Designing a nanobody against a RelE/StbE family toxin

The target was a RelE/StbE family mRNA interferase from a Patescibacteria bacterium, the toxin of a type II toxin-antitoxin system. The site lay along its N-terminal strand and took in parts of the neighbouring helices and a second strand. A model predicted the structures and judged the interfaces, so no effect on binding described here was measured.

Target sequence: MSYKLYLTRRVHKDLRSIPKDTKKHINKAISNLHGNPLPHNSKKIQNIDDYYRIRIRNYRIIYHFKKQIVTITIVKIQHRKDVYKNFP

Starting nanobody (VHH) sequence: QVQLVESGGGSVQAGGSLRLSCAASGVTSSINRMGWFRQAPGKQREFVAAILIVIDVKYYADSVKGRFTITRDNAKNTMYLQMDSLKPEDTAVYYCNAAKSVSEFGFEEYWGQGTQVTVSS

This is the structural model for those sequences.
Amino acid sequence: MSYKLYLTRRVHKDLRSIPKDTKKHINKAISNLHGNPLPHNSKKIQNIDDYYRIRIRNYRIIYHFKKQIVTITIVKIQHRKDVYKNFP
Amino acid sequence: QVQLVESGGGSVQAGGSLRLSCAASGVTSSINRMGWFRQAPGKQREFVAAILIVIDVKYYADSVKGRFTITRDNAKNTMYLQMDSLKPEDTAVYYCNAAKSVSEFGFEEYWGQGTQVTVSS
């Protein structure tokens, strides 16, 4: 099964500050979600339904996945040391 | 707001090739995904290929990987699907699709009219 991938405008902004080599790994991880929405390095975010995170290098990819609507939305990408994130 | 027009469909023998085009017009500046879906008679519409435009990432359904290639011409707002090594199972109506960002978390989808691809044995 293949899932529709969307990227929020926030993600476009987040990517501008990420080094080119790390960005390649992040882009690969994002594209792979269309065929495997819950890879082994994904974890569910507590207290928020249908939200997950993947760690790639020093960054976390926050995404919404809902099987019922066959959709994955990449919500934000943030540095793992950013302990005061605005969303789960 | 966004209009999508497909072309390039037709009939071909198994093993042959076709190239589909999808021209986008209207308010296209915030389109962030373009792609192709297909629907065979009596089946649900299924994903074929897509481009995540801002990150320029292309991805494909397993059934077409290695045979189909999606590309985009930024200057003409046109997307292409090169379909090689066609099989009878590829027979379907092919639809161009685009996703446009309309708010922080909101997306609108647009669909073309569809173009028929028929692959005979």

Residues are numbered sequentially along each chain, not by an antibody scheme. Edited residues belong to the binder, and the partners they touch belong to the target. Each mutant was made from, and compared with, the best design so far, called the template.

Mutant 1. A99P + S103R + F107H changed CDR3, where Ala99 had rested on target Tyr6, Phe107 had packed against Tyr6, Leu7 and Thr73, and Ser103 had no stable partner. The modelled interaction got much weaker, and the binder could not be placed with confidence. Proline may have distorted the loop, or the more polar histidine may have covered the strand less well than phenylalanine.

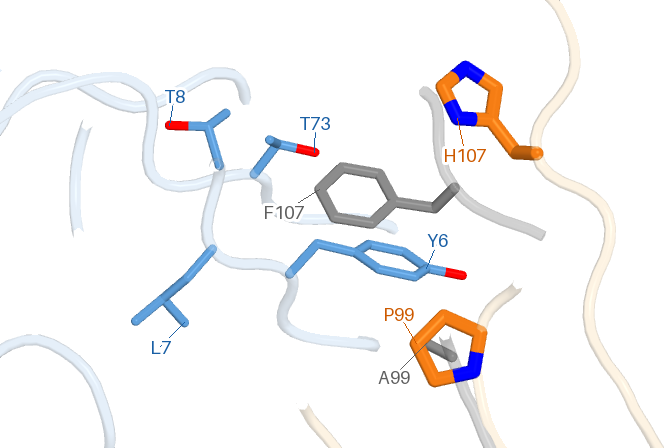
F107H and A99P, overlaid on the template's pose, near target Tyr6, Leu7, Thr8 and Thr73, with old side chains gray, new ones orange and target residues blue. These views use one predicted model apiece and draw its polar contacts as dashes; a bond that most other predictions lack is treated as absent in the text.

Mutant 2. R33K + Y59S + E109K touched all three CDRs. Arg33 had hydrogen-bonded to the backbone of target Leu5 and packed on Tyr6, Tyr59 had lain against Leu5 and His34, and Glu109 had formed a salt bridge with Lys4 and a hydrogen bond with Tyr6. The mutant scored far below the template and had no reliable pose. A lysine facing target Lys4 would turn attraction into repulsion, though losing the Tyr59 ring could also have mattered.

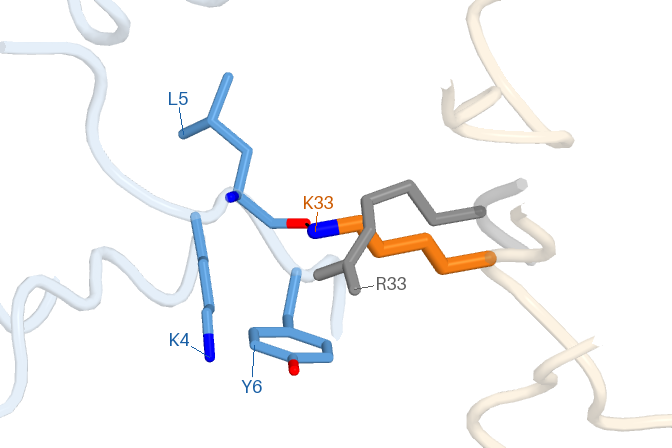
R33K beside target Lys4, Leu5 and Tyr6.

Mutant 3. V102I + E104I + E109D altered three CDR3 residues. Val102 had no lasting contact, Glu104 had grazed target Thr8, Arg9 and Arg10, and Glu109 had held Lys4 and Tyr6. The set was predicted to impair binding, and the pose became uncertain. Aspartate keeps the charge but may be too short to reach both partners, while isoleucine removed an acid near two target arginines.

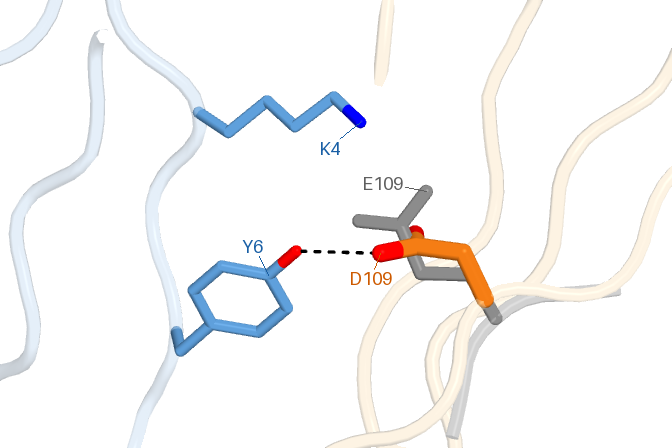
E109D beside target Lys4 and Tyr6.

Mutant 4. S103R + E104G replaced neighbours in CDR3: Ser103, without a steady partner, and Glu104, at the fringe of target Thr8, Arg9 and Arg10. The pair was predicted to be strongly deleterious and gave no dependable pose. Adding a positive charge and removing a negative one probably suited this basic patch poorly, and glycine may have loosened the loop.

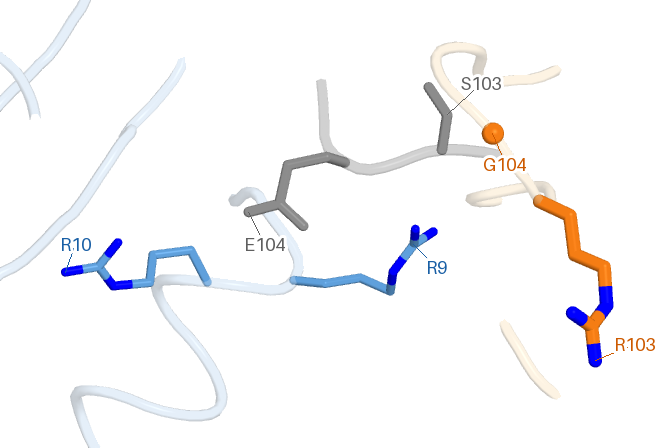
E104G and S103R, overlaid on the template's pose, near target Arg9 and Arg10.

Mutant 5. S101N + F107L changed Ser101, which had brushed target Arg9, and Phe107, which had covered Tyr6, Leu7 and Thr73. It scored below the template, with its position on the target unresolved. Leucine is hydrophobic but lacks a flat ring, so it may have fitted the strand less well, although Asn101 could have contributed too.

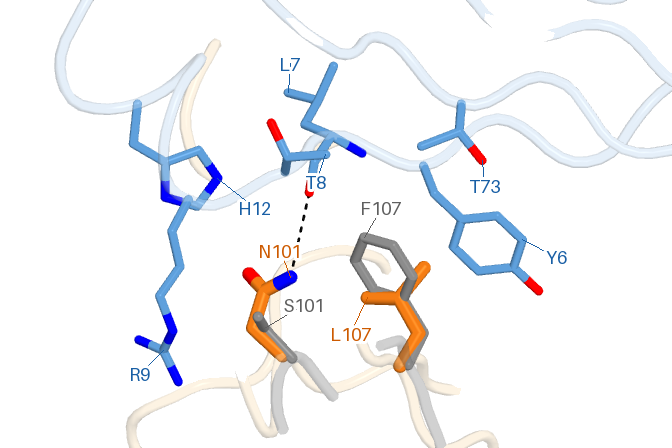
F107L and S101N near target Tyr6, Leu7, Thr8, Arg9 and Thr73.

Mutant 6. L52R + V54A + I55L + S101R fell mostly in CDR2. Leu52 had packed on target Leu5 and Leu7, Val54 on His12, and Ile55 on Leu7, Asn27 and Ile30, while Ser101 in CDR3 had skimmed Arg9. The modelled interaction weakened sharply and no convincing pose remained. One new arginine would face two target leucines and the other a like charge, both plausible penalties.

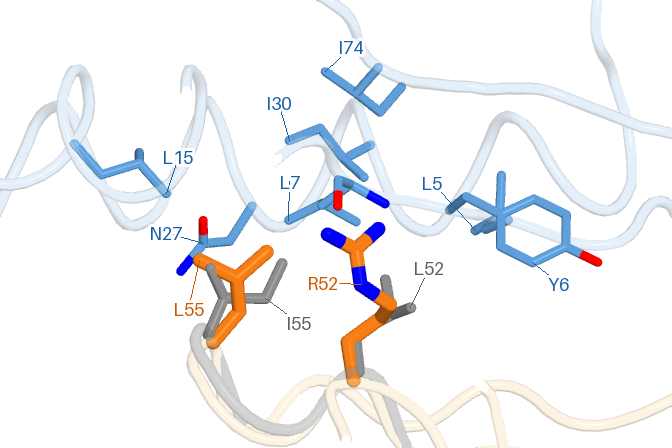
L52R and I55L, overlaid on the template's pose, near target Leu5, Leu7, Asn27 and Ile30.

Mutant 7. Y59F + E104Q changed Tyr59 in CDR2, which had packed on target Leu5 and His34, and Glu104, lightly in touch with Thr8, Arg9 and Arg10. The edits were predicted to impair binding severely, leaving the pose in doubt. Only a hydroxyl and a charge were removed, and the template's contacts did not explain so large an effect.

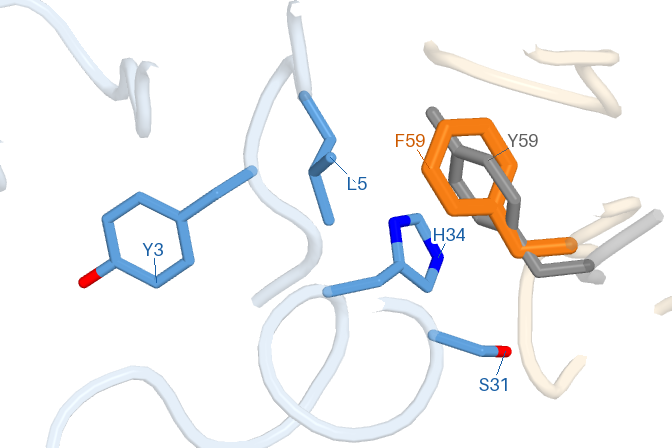
Y59F near target Tyr3, Leu5, Ser31 and His34.

Mutant 8. V57I + A99F enlarged Val57 in CDR2, which had met target Asn27 and Ser31, and Ala99 in CDR3, which had met Tyr6. The result scored far below the template and could not be positioned reliably. A phenyl ring in the space of a methyl group may have crowded target Tyr6, though the two edits were not separated.

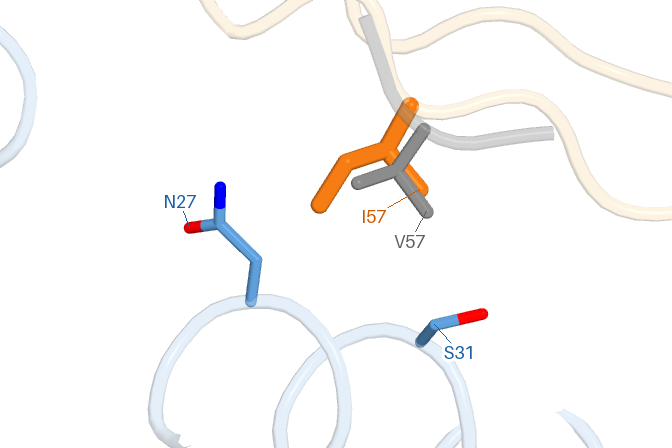
V57I beside target Asn27 and Ser31.

Mutant 9. E104W + F105I changed Glu104, at the edge of target Thr8, Arg9 and Arg10, and Phe105, which had packed on Thr8 and Val75. The modelled interaction got much weaker, with no trustworthy pose. A bulky, uncharged tryptophan may have been a poor neighbour for the arginines, or the β-branched isoleucine may have strained the loop.

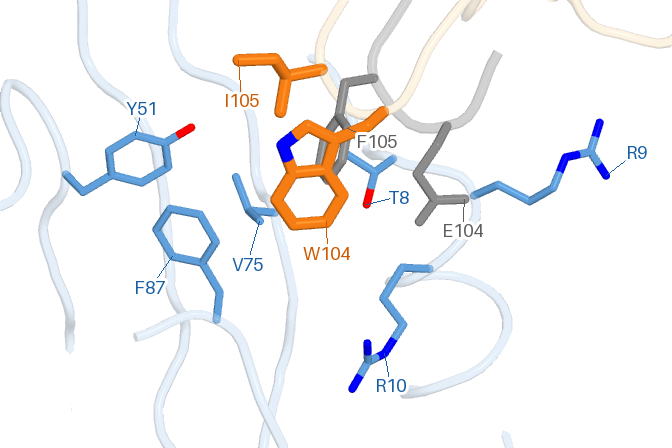
E104W and F105I near target Thr8, Arg9, Arg10 and Val75.

Mutant 10. V54L + F105L put leucine in place of Val54, which had touched target His12, and Phe105, which had touched Thr8 and Val75. The pair was predicted to improve binding and became the template. Leu54 stayed on His12, while Leu105 moved to Thr73. The binder's framework residue Phe47 gained target His34, and its Ile55 let go of Asn27. The leucines may have let the binder settle more snugly, but neither could be credited alone.

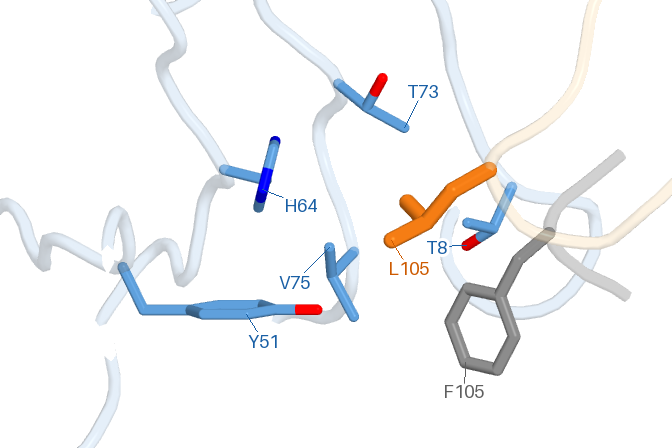
F105L near target Thr8, Tyr51, His64, Thr73 and Val75.

Mutant 11. N32L + V57N changed Asn32 in CDR1, which had packed on target Tyr6 and hydrogen-bonded to the Leu7 backbone, and Val57, which had leaned on Asn27 and Ser31. This was predicted to be highly deleterious, and the model found no firm pose. A leucine side chain cannot hydrogen-bond to the strand, and asparagine may have packed less well on the helix.

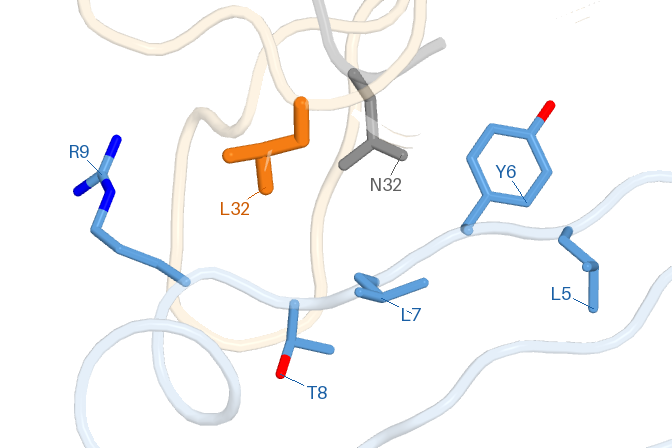
N32L near target Tyr6, Leu7, Thr8 and Arg9.

Mutant 12. S29F + S101E + G106K replaced Ser29 in CDR1 and Ser101 and Gly106 in CDR3, none of which had a stable contact in the template. The modelled interaction got much stronger, and all three edits were carried forward. Glu101 packed on target Thr8 and Arg9, formed a salt bridge with Arg9, and made hydrogen bonds to it involving both residues' backbones. Phe29 and Lys106 found no steady partner. Elsewhere in the binder, Leu54 reached target Leu7, Leu105 shifted from Thr73 to Val75, and Arg33 lost its packing on Tyr6. The new hold on Arg9 was the likeliest cause, though it was not isolated.

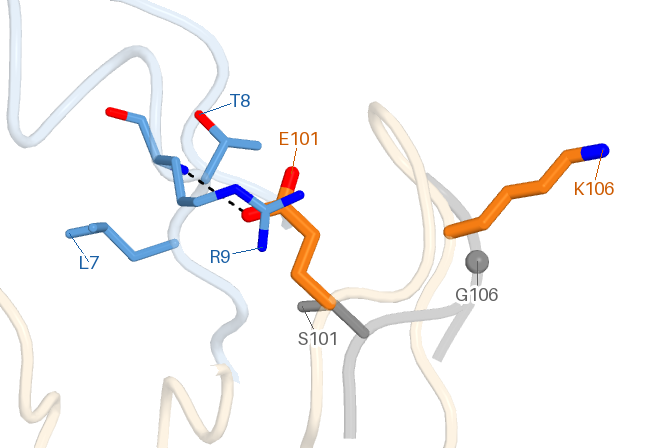
S101E and G106K near target Leu7, Thr8 and Arg9.

Mutant 13. N32D + E101Q changed Asn32, hydrogen-bonded to the backbone of target Leu7, and Glu101, the partner of Thr8 and Arg9. The pair was predicted to be neutral, and the template was kept. Asp32 lost the Leu7 bond but took over the salt bridge with Arg9, while Gln101 kept Thr8 and a bond to the Arg9 backbone. Binder Ser30 also bonded to Arg9, and Leu105 traded Val75 for His64 and Thr73. Gains and losses seemed to cancel.

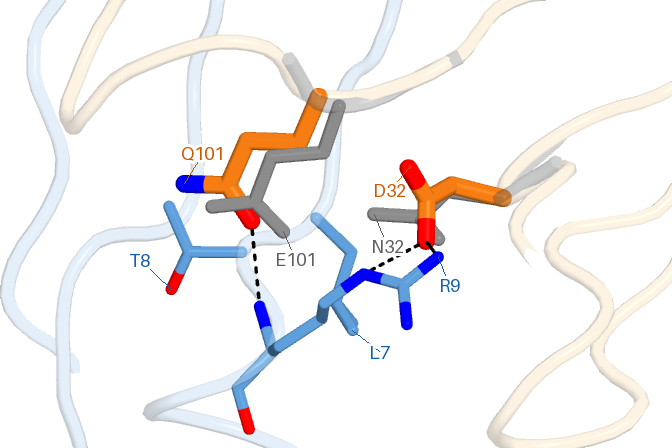
E101Q and N32D near target Leu7, Thr8 and Arg9.

Mutant 14. R33W + L52M + L54Y + E104I spanned the three CDRs. Arg33 had bonded to the backbone of target Leu5, and Leu52 had packed on Leu5 and Leu7. Leu54 had lain against Leu7, Arg9 and His12, its backbone bonding to His12, while Glu104 had no regular contact. The mutant scored far below the template and lacked a credible pose. Two large aromatic rings may have overfilled an already close fit.

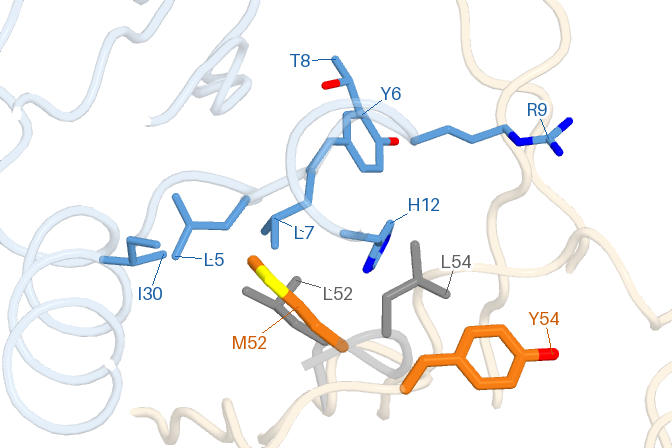
L52M and L54Y near target Leu5, Leu7, Arg9, His12 and Ile30.

Mutant 15. L54V + E101Q changed Leu54, in contact with target Leu7, Arg9 and His12, and Glu101, which had held Thr8 and Arg9. Together they were predicted to impair binding greatly. Val54 kept only the packing on His12, and binder Ile55 regained Asn27. Gln101 retained its packing and hydrogen bonds but lost the salt bridge. Since mutant 13 had tolerated Gln101, the shorter valine was the likelier cause, although Asp32 may have compensated there.

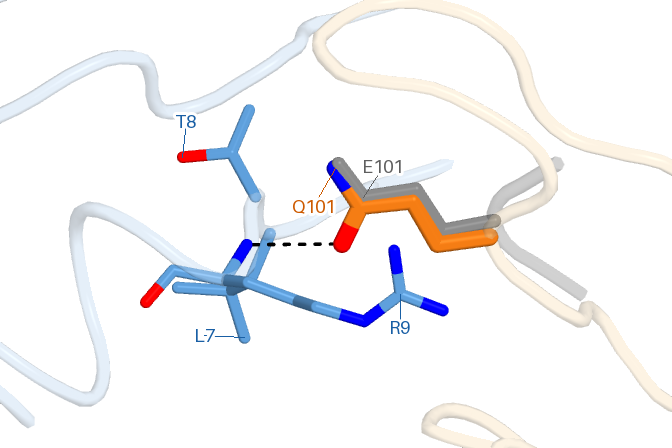
E101Q near target Leu7, Thr8 and Arg9.

Mutant 16. S30E + R33Y + Y59E + F107V changed Ser30 in CDR1, which had grazed target Arg9, and Arg33, which had bonded to the Leu5 backbone. It also replaced the rings of Tyr59, on Leu5 and His34, and Phe107, on Tyr6, Leu7, Thr8 and Thr73. The modelled interaction became far weaker and the pose unreliable. Removing both rings probably took away too much packing along the strand.

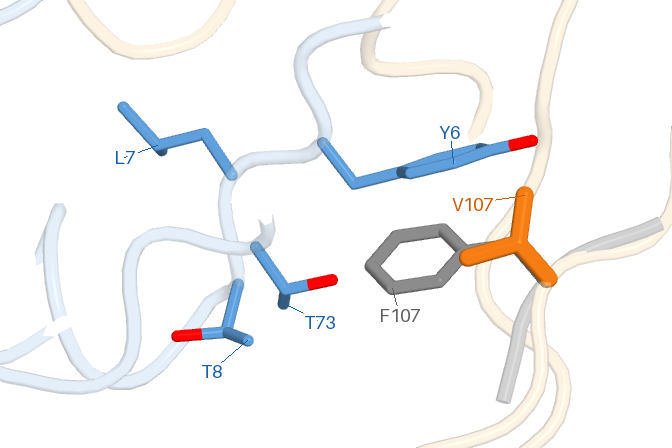
F107V, overlaid on the template's pose, near target Tyr6, Leu7, Thr8 and Thr73.

Mutant 17. S30G + E101Q + V102I + L105P changed Ser30, which had brushed target Arg9; Glu101, which had held Thr8 and Arg9; Val102, with no fixed partner; and Leu105, which had packed on Val75. The set was predicted to be beneficial and became the template. Gln101 kept its packing and a bond to the Arg9 backbone without the salt bridge. Gly30 and Pro105 touched the target only lightly, and Ile102 made no steady contact. Binder Glu104 now packed on and hydrogen-bonded to Thr8, while Val57 lost Ser31 and Phe107 lost Thr73. Proline may have shaped the loop to present Glu104, but no edit was tested alone.

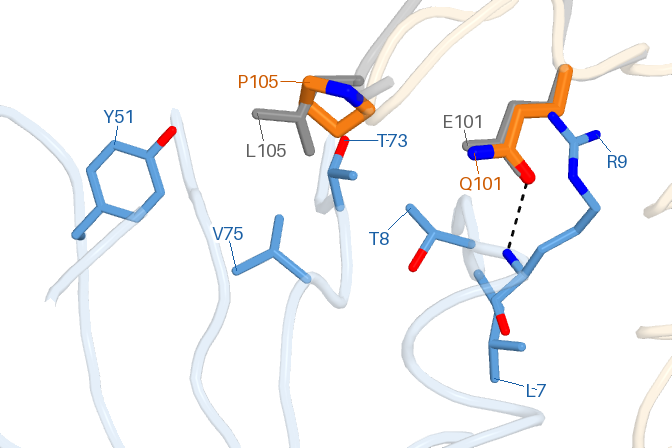
E101Q and L105P near target Thr8, Arg9, Thr73 and Val75.

Mutant 18. P105A + F107P + E109D changed three CDR3 residues. Pro105 had skimmed target Thr8, Thr73 and Val75, Phe107 had packed on Tyr6 and Thr8, and Glu109 had made a salt bridge with Lys4 and a hydrogen bond with Tyr6. It scored far below the template, without a settled pose. Moving the proline could have reshaped the loop just as the ring was lost and the acid shortened.

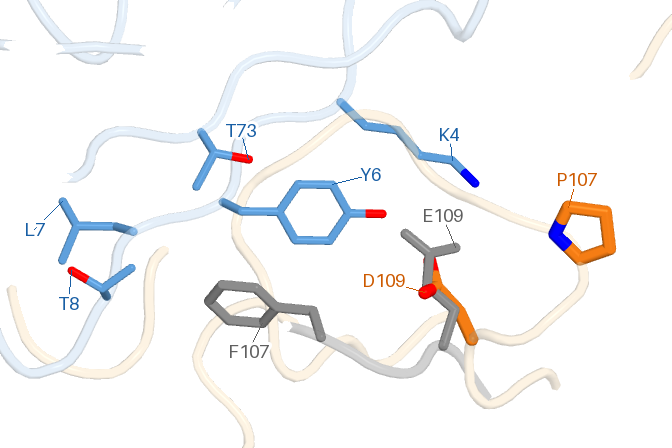
F107P and E109D, overlaid on the template's pose, near target Lys4, Tyr6 and Thr8.

Mutant 19. G30Q + E104L changed Gly30, marginally in touch with target Arg9, and Glu104, which had packed on and hydrogen-bonded to Thr8. The pair was predicted to be strongly deleterious. Gln30 packed on Arg9 and Leu104 on Val75, while binder Ile55 gained Leu15 and Phe107 regained Thr73. The added packing apparently did not make up for losing the Thr8 bond and an acid near the arginines, though Gln30 may have shared the blame.

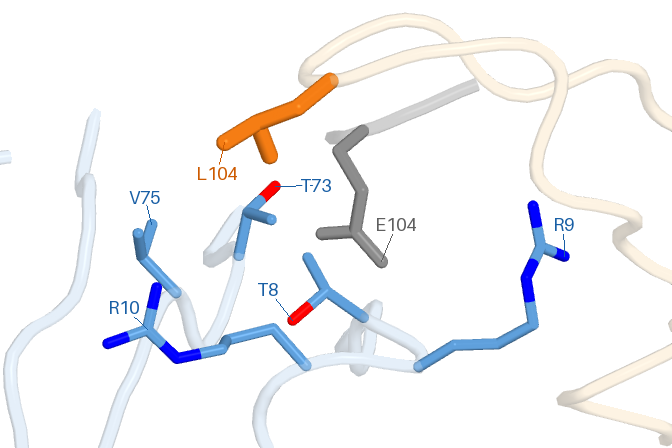
E104L near target Thr8, Arg9, Arg10, Thr73 and Val75.

The best design overall was mutant 17, which scored far above the start and had a confidently predicted interface. Its net edits were S29F + S30G + V54L + S101Q + V102I + F105P + G106K.

Final sequence: QVQLVESGGGSVQAGGSLRLSCAASGVTFGINRMGWFRQAPGKQREFVAAILILIDVKYYADSVKGRFTITRDNAKNTMYLQMDSLKPEDTAVYYCNAAKQISEPKFEEYWGQGTQVTVSS

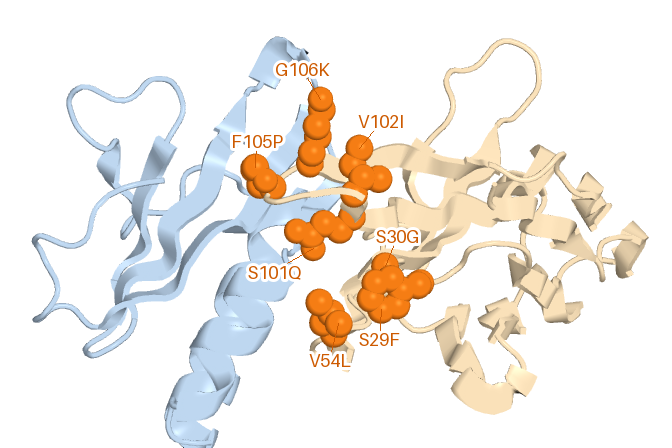
The final complex, with the target pale blue, the binder pale orange and side chains that differ from the start as orange spheres.

For this target, the predictions favored a binder that followed the N-terminal strand with both hydrogen bonds and packing. Binder Asn32 and Arg33 bonded to the backbone of target Leu7 and Leu5. Hydrophobic Leu52, Leu54 and Ile55 covered Leu7, with leucine at 54 also reaching Arg9 and His12. The rings of binder Tyr59 and Phe107 lay on target Leu5 and His34, and on Tyr6 and Thr8, respectively, and small Ala99 fitted against Tyr6. Framework residues Phe37, Phe47 and Tyr60 extended the interface to target Lys4, Ser2 and His34.

The basic parts of the site were predicted to prefer long acidic or polar partners. That meant glutamate at binder position 109 for target Lys4 and Tyr6, glutamate at 104 beside Thr8, and glutamate or glutamine at 101 for Thr8 and Arg9, where a salt bridge appeared optional. Position 105 did not need a ring and accepted leucine or proline.

The predictions argued against positive charge facing target Lys4 or Arg9, charge against Leu5 and Leu7, extra bulk at binder position 99, shortening Leu54 or Glu109, and replacing Tyr59, Glu104 or Phe107. Because every mutant combined several edits, these preferences for single positions remained inferences.